Q: How can a small protein grip a site that mixes exposed strand backbone, hydrophobic side chains and charges? The target is CBU_1416, an uncharacterized HTH-type transcriptional regulator from Coxiella burnetii.

Target: MASLSSNLKTLMTSVHINASELARRTGIAQPIIHRLSTGQNTNPKLATIKPIARYFMVNISQLIGEEPLPSDQSPQITGNYRAWNRVPLISWKDATSWPEALPHYQTSDEVMYISTDANVSKLAYGLIIQGCAMEPLFPNGTTIIVEPERKPKDRDFVVVRLQGEPEARLRQIITEGNDRYLKSLNPELEKLEVARLAQEDQFLGVMAQAKVDFLR

Starting 74-residue minibinder: DTPRERRLNRLVAENLAIALPYVDTFADAYGVPGSDVRVDVNIRKGEDGVRVTVTGTVTDDDGETYITIVIVYN

Predicted complex (target, then binder):
Amino acid sequence: MASLSSNLKTLMTSVHINASELARRTGIAQPIIHRLSTGQNTNPKLATIKPIARYFMVNISQLIGEEPLPSDQSPQITGNYRAWNRVPLISWKDATSWPEALPHYQTSDEVMYISTDANVSKLAYGLIIQGCAMEPLFPNGTTIIVEPERKPKDRDFVVVRLQGEPEARLRQIITEGNDRYLKSLNPELEKLEVARLAQEDQFLGVMAQAKVDFLR
Amino acid sequence: DTPRERRLNRLVAENLAIALPYVDTFADAYGVPGSDVRVDVNIRKGEDGVRVTVTGTVTDDDGETYITIVIVYN
Repeated sequence: MASLSSNLKTLMTSVHINASELARRTGIAQPIIHRLSTGQNTNPKLATIKPIARYFMVNISQLIGEEPLPSDQSPQITGNYRAWNRVPLISWKDATSWPEALPHYQTSDEVMYISTDANVSKLAYGLIIQGCAMEPLFPNGTTIIVEPERKPKDRDFVVVRLQGEPEARLRQIITEGNDRYLKSLNPELEKLEVARLAQEDQFLGVMAQAKVDFLR
Repeated sequence: DTPRERRLNRLVAENLAIALPYVDTFADAYGVPGSDVRVDVNIRKGEDGVRVTVTGTVTDDDGETYITIVIVYN
């Protein structure tokens, strides 16, 4: 039978965080999280539960065991909870020094983490799209999950830093023969770029997931 | 079917109507027909509202790529 304590343990295990880390991420005191995870608190306040549910991207009824956890968060029978990963949300500038910047993110109390359905390595990271170059498909505010160890193929979306630019950008790879080209998606800007991927350009990963949010 | 099942089915249909054009555009970007994209719907109810997640999955030889549309009702 699923319960708050069992679900909380499952979610914490799936993203490899302890009570101290969850406390820092949610603003909830570590002793409170400990009592929830061990089943010592059977009547938690909404103010305590809500940030935890938000952090793990589940609703309250799922967290407290009234509904099943989402299927994309279920552990594999034979292995780790690998289908449920979380990645640090980073800046477009820090993507250009990835993975060297990763240890800083692992020790920082101010880092937001994003859960992902994708099967990604420990080097994966999240970015928030800025601007309109990838509209209509990836509008401003879209969260993307990027896997640096995945090999890019034709039509993949990739994070790349062009020579001379301070920050990375998202583009679609178009392959023709031995050449690869970078394309933006937005036809409405008259700035739709098709540029040859140069030797000195920096490949930073393949997009494994895009998350588009609508408020209604 | 129960009243709960009818309400759930209606909610799914409404949110698919919002999300599927987006999923189809995603499929087109990868050069695959929309019928080859796997679509999953998850509905989560919270005190701050309802969260509907529509996920389209494009699969190739080297892995899966996801478009996830999250629709939040306050």

A: Every structure and outcome here is a prediction rather than a measurement. The binder's third strand pairs with the target's backbone from Ala208 to Arg216. Its helix covers target Leu137, Phe138 and Phe157, while its Asp60 and Asp62 form salt bridges with target Lys153.

Q: What happens to the binder with threonine in place of Ala29, methionine in place of Thr68 and arginine in place of Val70?

A: Helix residue Ala29 rests against target Phe157, its backbone hydrogen-bonded to Arg155 and Gln172. The other two pair with the target strand. The candidate scores far below the start, with no reliable docking. Crowding at position 29 is one possible cause.

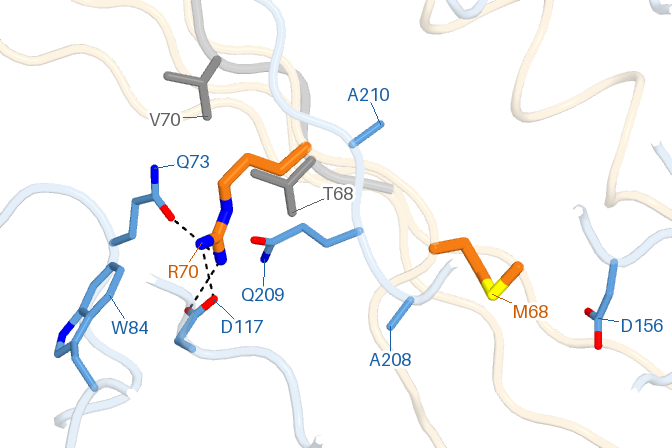
Arginine in place of Val70 and methionine in place of Thr68 near target Gln209 and Ala210, with old side chains gray, new ones orange and target residues blue. Each close-up shows one of several predicted models, with close polar atoms joined by dashes; the text counts only contacts that most of the models share.

Q: And tyrosine in place of Thr25, glutamine in place of Ala29 and glutamate in place of Asp48?

A: Thr25 touches target Leu137, a helical turn from Ala29, while loop residue Asp48 has no steady partner. The set is predicted to be strongly deleterious, leaving the binder's placement uncertain. Larger helix side chains may not fit, though neither is isolated.

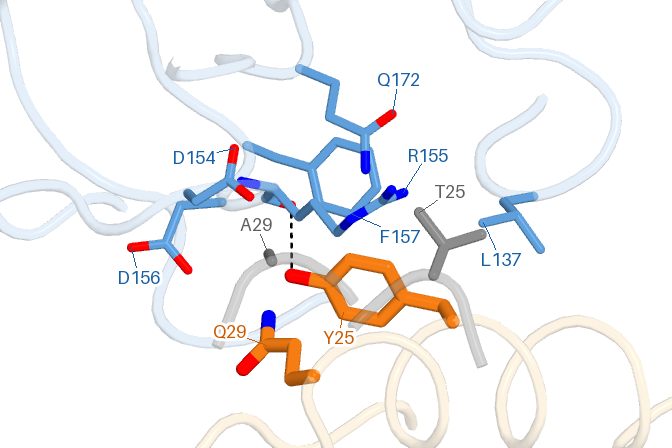
Glutamine in place of Ala29 and tyrosine in place of Thr25, with target Leu137, Phe157 and Gln172.

Q: What about lysine in place of Arg44, aspartate in place of Glu47 and arginine in place of Tyr66?

A: First-strand Arg44 grazes target Met57 and Pro70, and loop residue Glu47 makes no lasting contact. Tyr66 joins the strand pairing and lies against target Ala118 and Gln209. This candidate scores far below the start, and no trustworthy complex emerges to explain why.

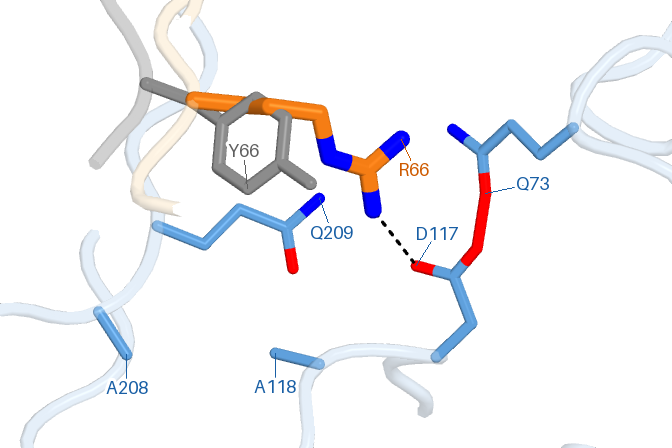
Arginine in place of Tyr66, with target Ala118, Ala208 and Gln209.

Q: Leucine in place of Arg44, threonine in place of Lys45 and tryptophan in place of Asp62?

A: Of these, only loop residue Asp62 has a firm partner, target Lys153. The combination is predicted to be neutral. In a shifted pose, Leu44 meets target Arg54, Tyr55 and Met57, Thr45 brushes Met57 and Val58, and Trp62 leans on Lys153. New packing may offset the lost salt bridge. The start remains the working design.

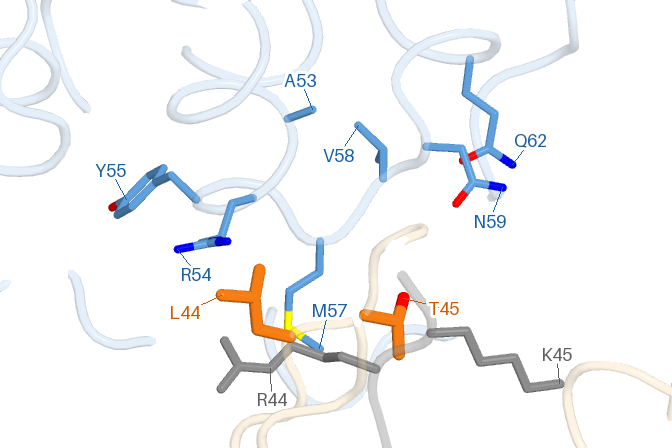
Leucine in place of Arg44 and threonine in place of Lys45, with target Arg54, Tyr55, Met57 and Val58.

Q: Glutamate in place of both Thr25 and Gly31, with arginine in place of Lys45?

A: Thr25 sits on target Leu137, loop residue Gly31 skims Arg155, and Lys45 lacks a steady contact. These replacements are predicted to destabilize the complex greatly, and the docking is unreliable. A charge beside the hydrophobic leucine could contribute.

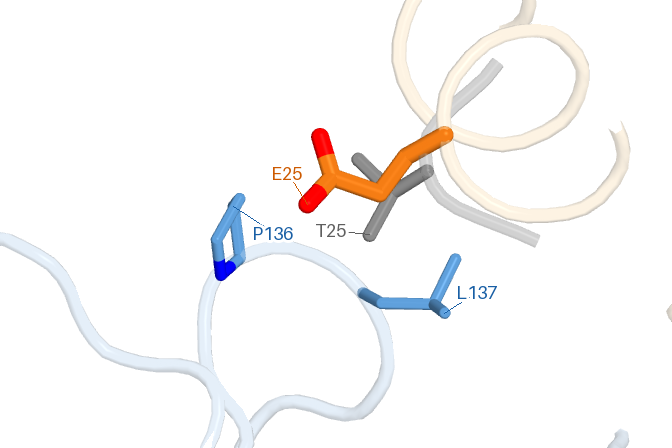
Glutamate in place of Thr25, with target Pro136 and Leu137.

Q: How about tryptophan in place of Ile18, glutamate in place of Asp48 and glutamine in place of Val72?

A: Helix residue Ile18 just reaches target Arg216. Val72 pairs with target Phe214 and Arg216 and contacts Leu215. The candidate scores below the working design. It docks differently: Trp18 rests on target Arg216, Glu48 stays free, and Gln72 pairs with target Val212 and Phe214. Losing hydrophobic contact with Leu215 may matter.

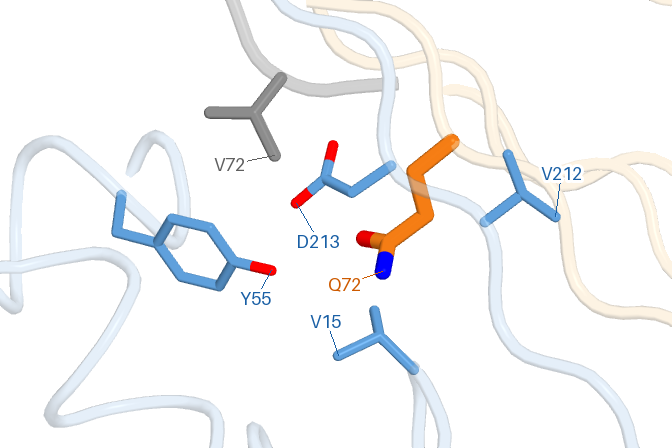
Glutamine in place of Val72, with target Val212 and Asp213.

Q: What does lysine in place of Arg44 do alone?

A: The arginine only grazes target Met57 and Pro70. Its replacement is predicted to be strongly deleterious, with no dependable pose, which such slight contacts do not explain. The earlier loss involving binder Tyr66 therefore cannot be pinned on that position.

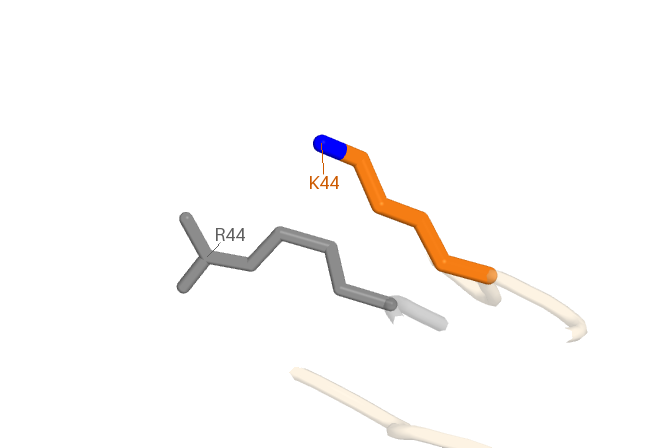
Lysine in place of binder Arg44.

Q: Arginine in place of Thr55, tryptophan in place of Tyr66 and valine in place of Asn74?

A: Second-strand Thr55 has no steady partner, Tyr66 pairs with target Ala208 and Ala210, and terminal Asn74 brushes Leu215 and Arg216. The set is predicted to destabilize the complex. Arg55 gains a salt bridge to target Asp117, and Trp66 reaches Phe138 and Phe157. However, the shifted binder loses the backbone pairing at position 66 and Ala29's contact with target Phe157, which may outweigh those gains.

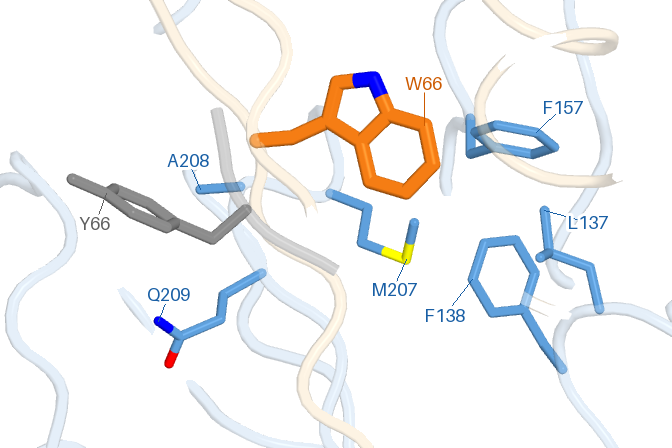
Tryptophan in place of Tyr66, with target Phe138, Phe157 and Met207.

Q: And leucine in place of Thr25?

A: The threonine contacts target Leu137. This candidate scores above the start and becomes the working design. Leu25 settles on target Pro136 as the pose shifts. A nonpolar side chain probably suits this hydrophobic loop better, even though binder Phe26 loses touch with target Phe138.

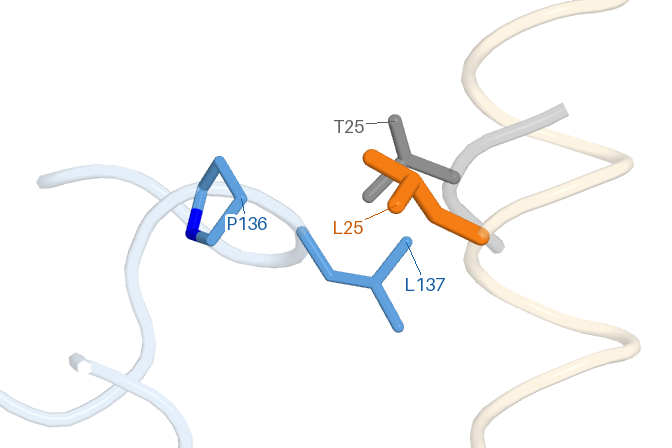
Leucine in place of Thr25, with target Pro136 and Leu137.

Q: On that background, what about lysine in place of Arg44?

A: Arg44 now lies against target Pro70. The candidate scores far below the working design and has no reliable placement. The cause is unclear, since a leucine here is tolerated in an earlier combination.

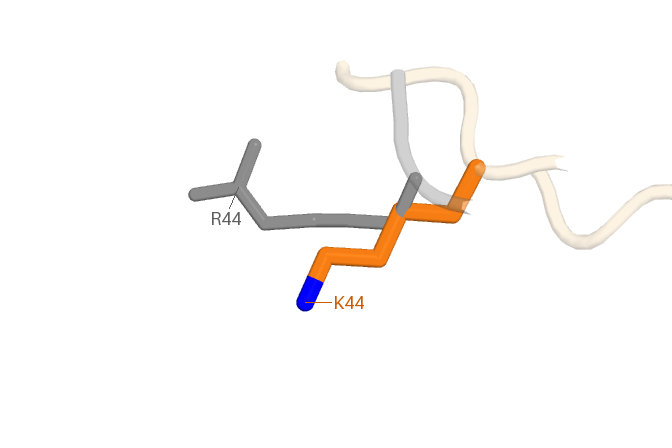
Lysine in place of binder Arg44.

Q: Tryptophan in place of both Val41 and Val72, with phenylalanine in place of Ile43?

A: In the first strand, Val41 skims target Ile77 and Ile43 has no stable contact. Val72 touches target Leu215. The set is predicted to be neutral and is not kept. Phe43's backbone bonds to target Gln76, while Trp72 preserves the strand pairing and adds target Val15 and Asp213. Extra contacts evidently need not bring a gain.

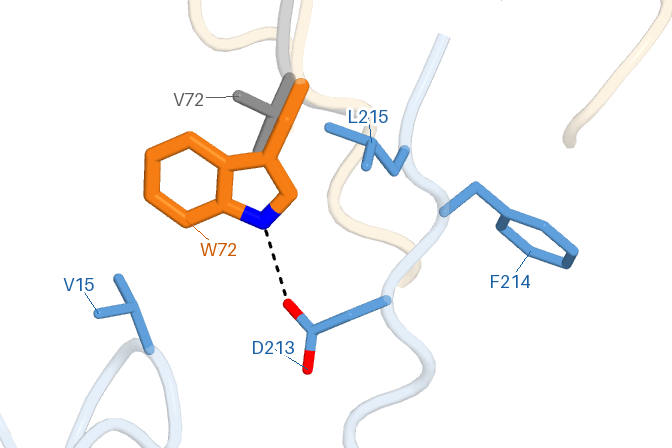
Tryptophan in place of Val72, with target Val15, Asp213 and Leu215.

Q: Histidine in place of Arg4, phenylalanine in place of Tyr30 and leucine in place of Arg44?

A: On the helix, Arg4 lacks a steady partner and Tyr30 meets target Phe157. Arg44 touches target Pro70. The combination is predicted to be deleterious. Phe30 retains its contact, but the pose moves, separating binder Tyr22 from target Phe214 and breaking the salt bridge from binder Asp60 to target Lys153. Those losses may be responsible.

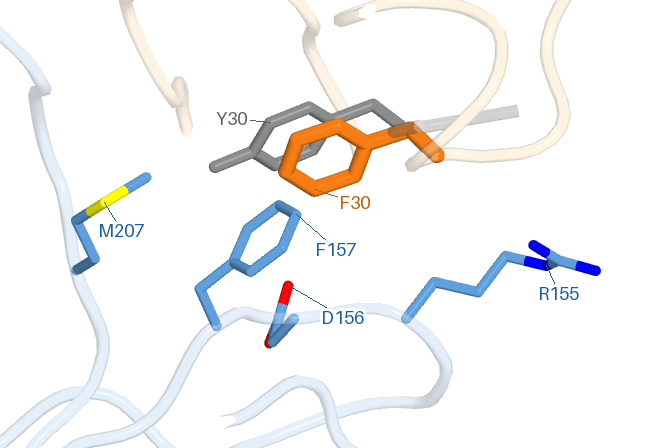
Phenylalanine in place of Tyr30, with target Arg155 and Phe157.

Q: What about serine in place of Gly46, with tyrosine in place of both Asp60 and Thr68?

A: First-strand Gly46 has no steady partner. Asp60 bridges to target Lys153 but sits near the like-charged Asp156. Thr68 pairs with the target strand and hydrogen-bonds to Gln209. The candidate scores far above the working design and takes over that role.

In the shifted pose, Tyr68 nestles among target Leu137, Phe138, Ala210 and Val212, hydrogen-bonding to Leu137's backbone. Tyr60 bonds to the backbone of target Asp154, Ser46 stays free, and binder Glu14 and Asn15 engage target Arg216. Filling a hydrophobic patch with a ring plausibly helps, but no replacement is isolated.

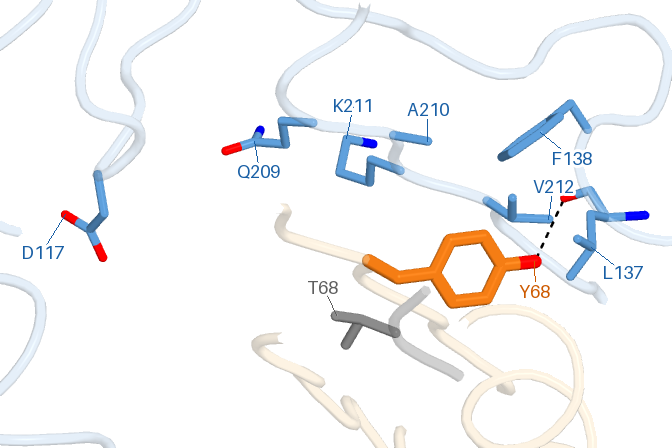
Tyrosine in place of Thr68, with target Leu137, Phe138, Ala210 and Val212.

Q: Glutamine in place of Arg4, aspartate in place of Tyr60 and threonine in place of Ile71?

A: Arg4 remains free, and Tyr60 touches target Lys153 and Asp154. Ile71 now pairs with target Val212 and Phe214, its side chain against Lys211 and Asp213. The set is predicted to be slightly beneficial and is carried forward. Gln4 has no steady contact, Asp60 regains its salt bridge, and Thr71 keeps the pairing, perhaps suiting its charged neighbors better. Tyr60 thus appears unnecessary for the preceding gain.

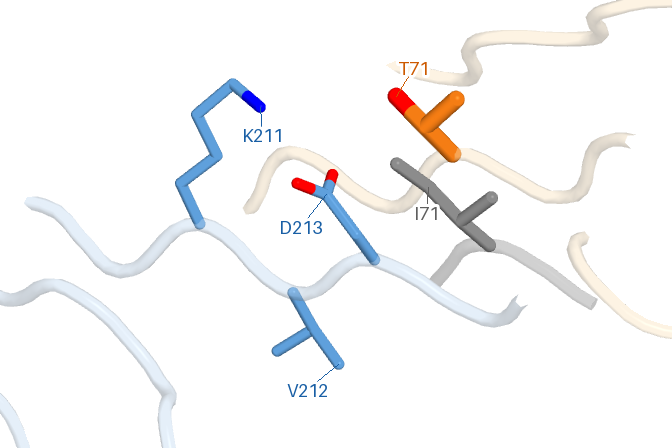
Threonine in place of Ile71, with target Lys211, Val212 and Asp213.

Q: And glutamate in place of Thr65?

A: This third-strand threonine bonds through its backbone to target Arg150. The candidate scores level with the working design and is not adopted. Glu65 makes the same bond, which probably depends little on the side chain.

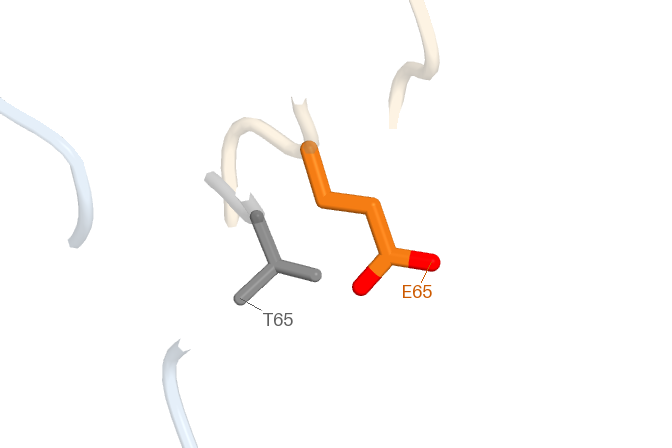
Glutamate in place of binder Thr65.

Q: Which design ranks highest overall?

A: The one carrying Gln4, Leu25, Ser46, Tyr68 and Thr71. It scores far above the start, with a confidently predicted interface.

Its sequence: DTPQERRLNRLVAENLAIALPYVDLFADAYGVPGSDVRVDVNIRKSEDGVRVTVTGTVTDDDGETYIYIVTVYN

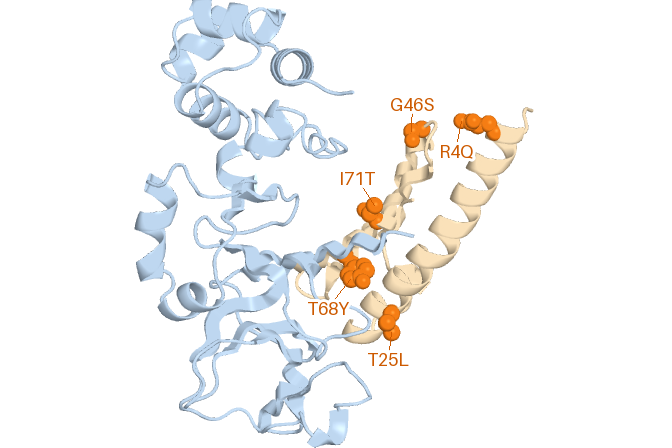
The final complex, with the target pale blue, the binder pale orange and side chains that differ from the start as orange spheres.

Q: What does this target want from a binder?

A: The predictions favor a strand paired with target Ala208 through Arg216, here through binder positions 67, 69, 71 and 73, one residue along from the starting register. They favor nonpolar cover for target Pro136, Leu137, Phe138 and Phe157, supplied by Leu25, small Ala29 and aromatic rings at 26, 30 and 68. Around that core, the binder's acidic Glu14, Asp60, Asp62 and Glu64 meet target Arg216, Lys153 and Arg150.

They disfavor lysine at binder position 44. Less certainly, since the evidence comes from combined replacements, they disfavor bulk at 29, negative charge at 25 and changes that cost backbone pairing.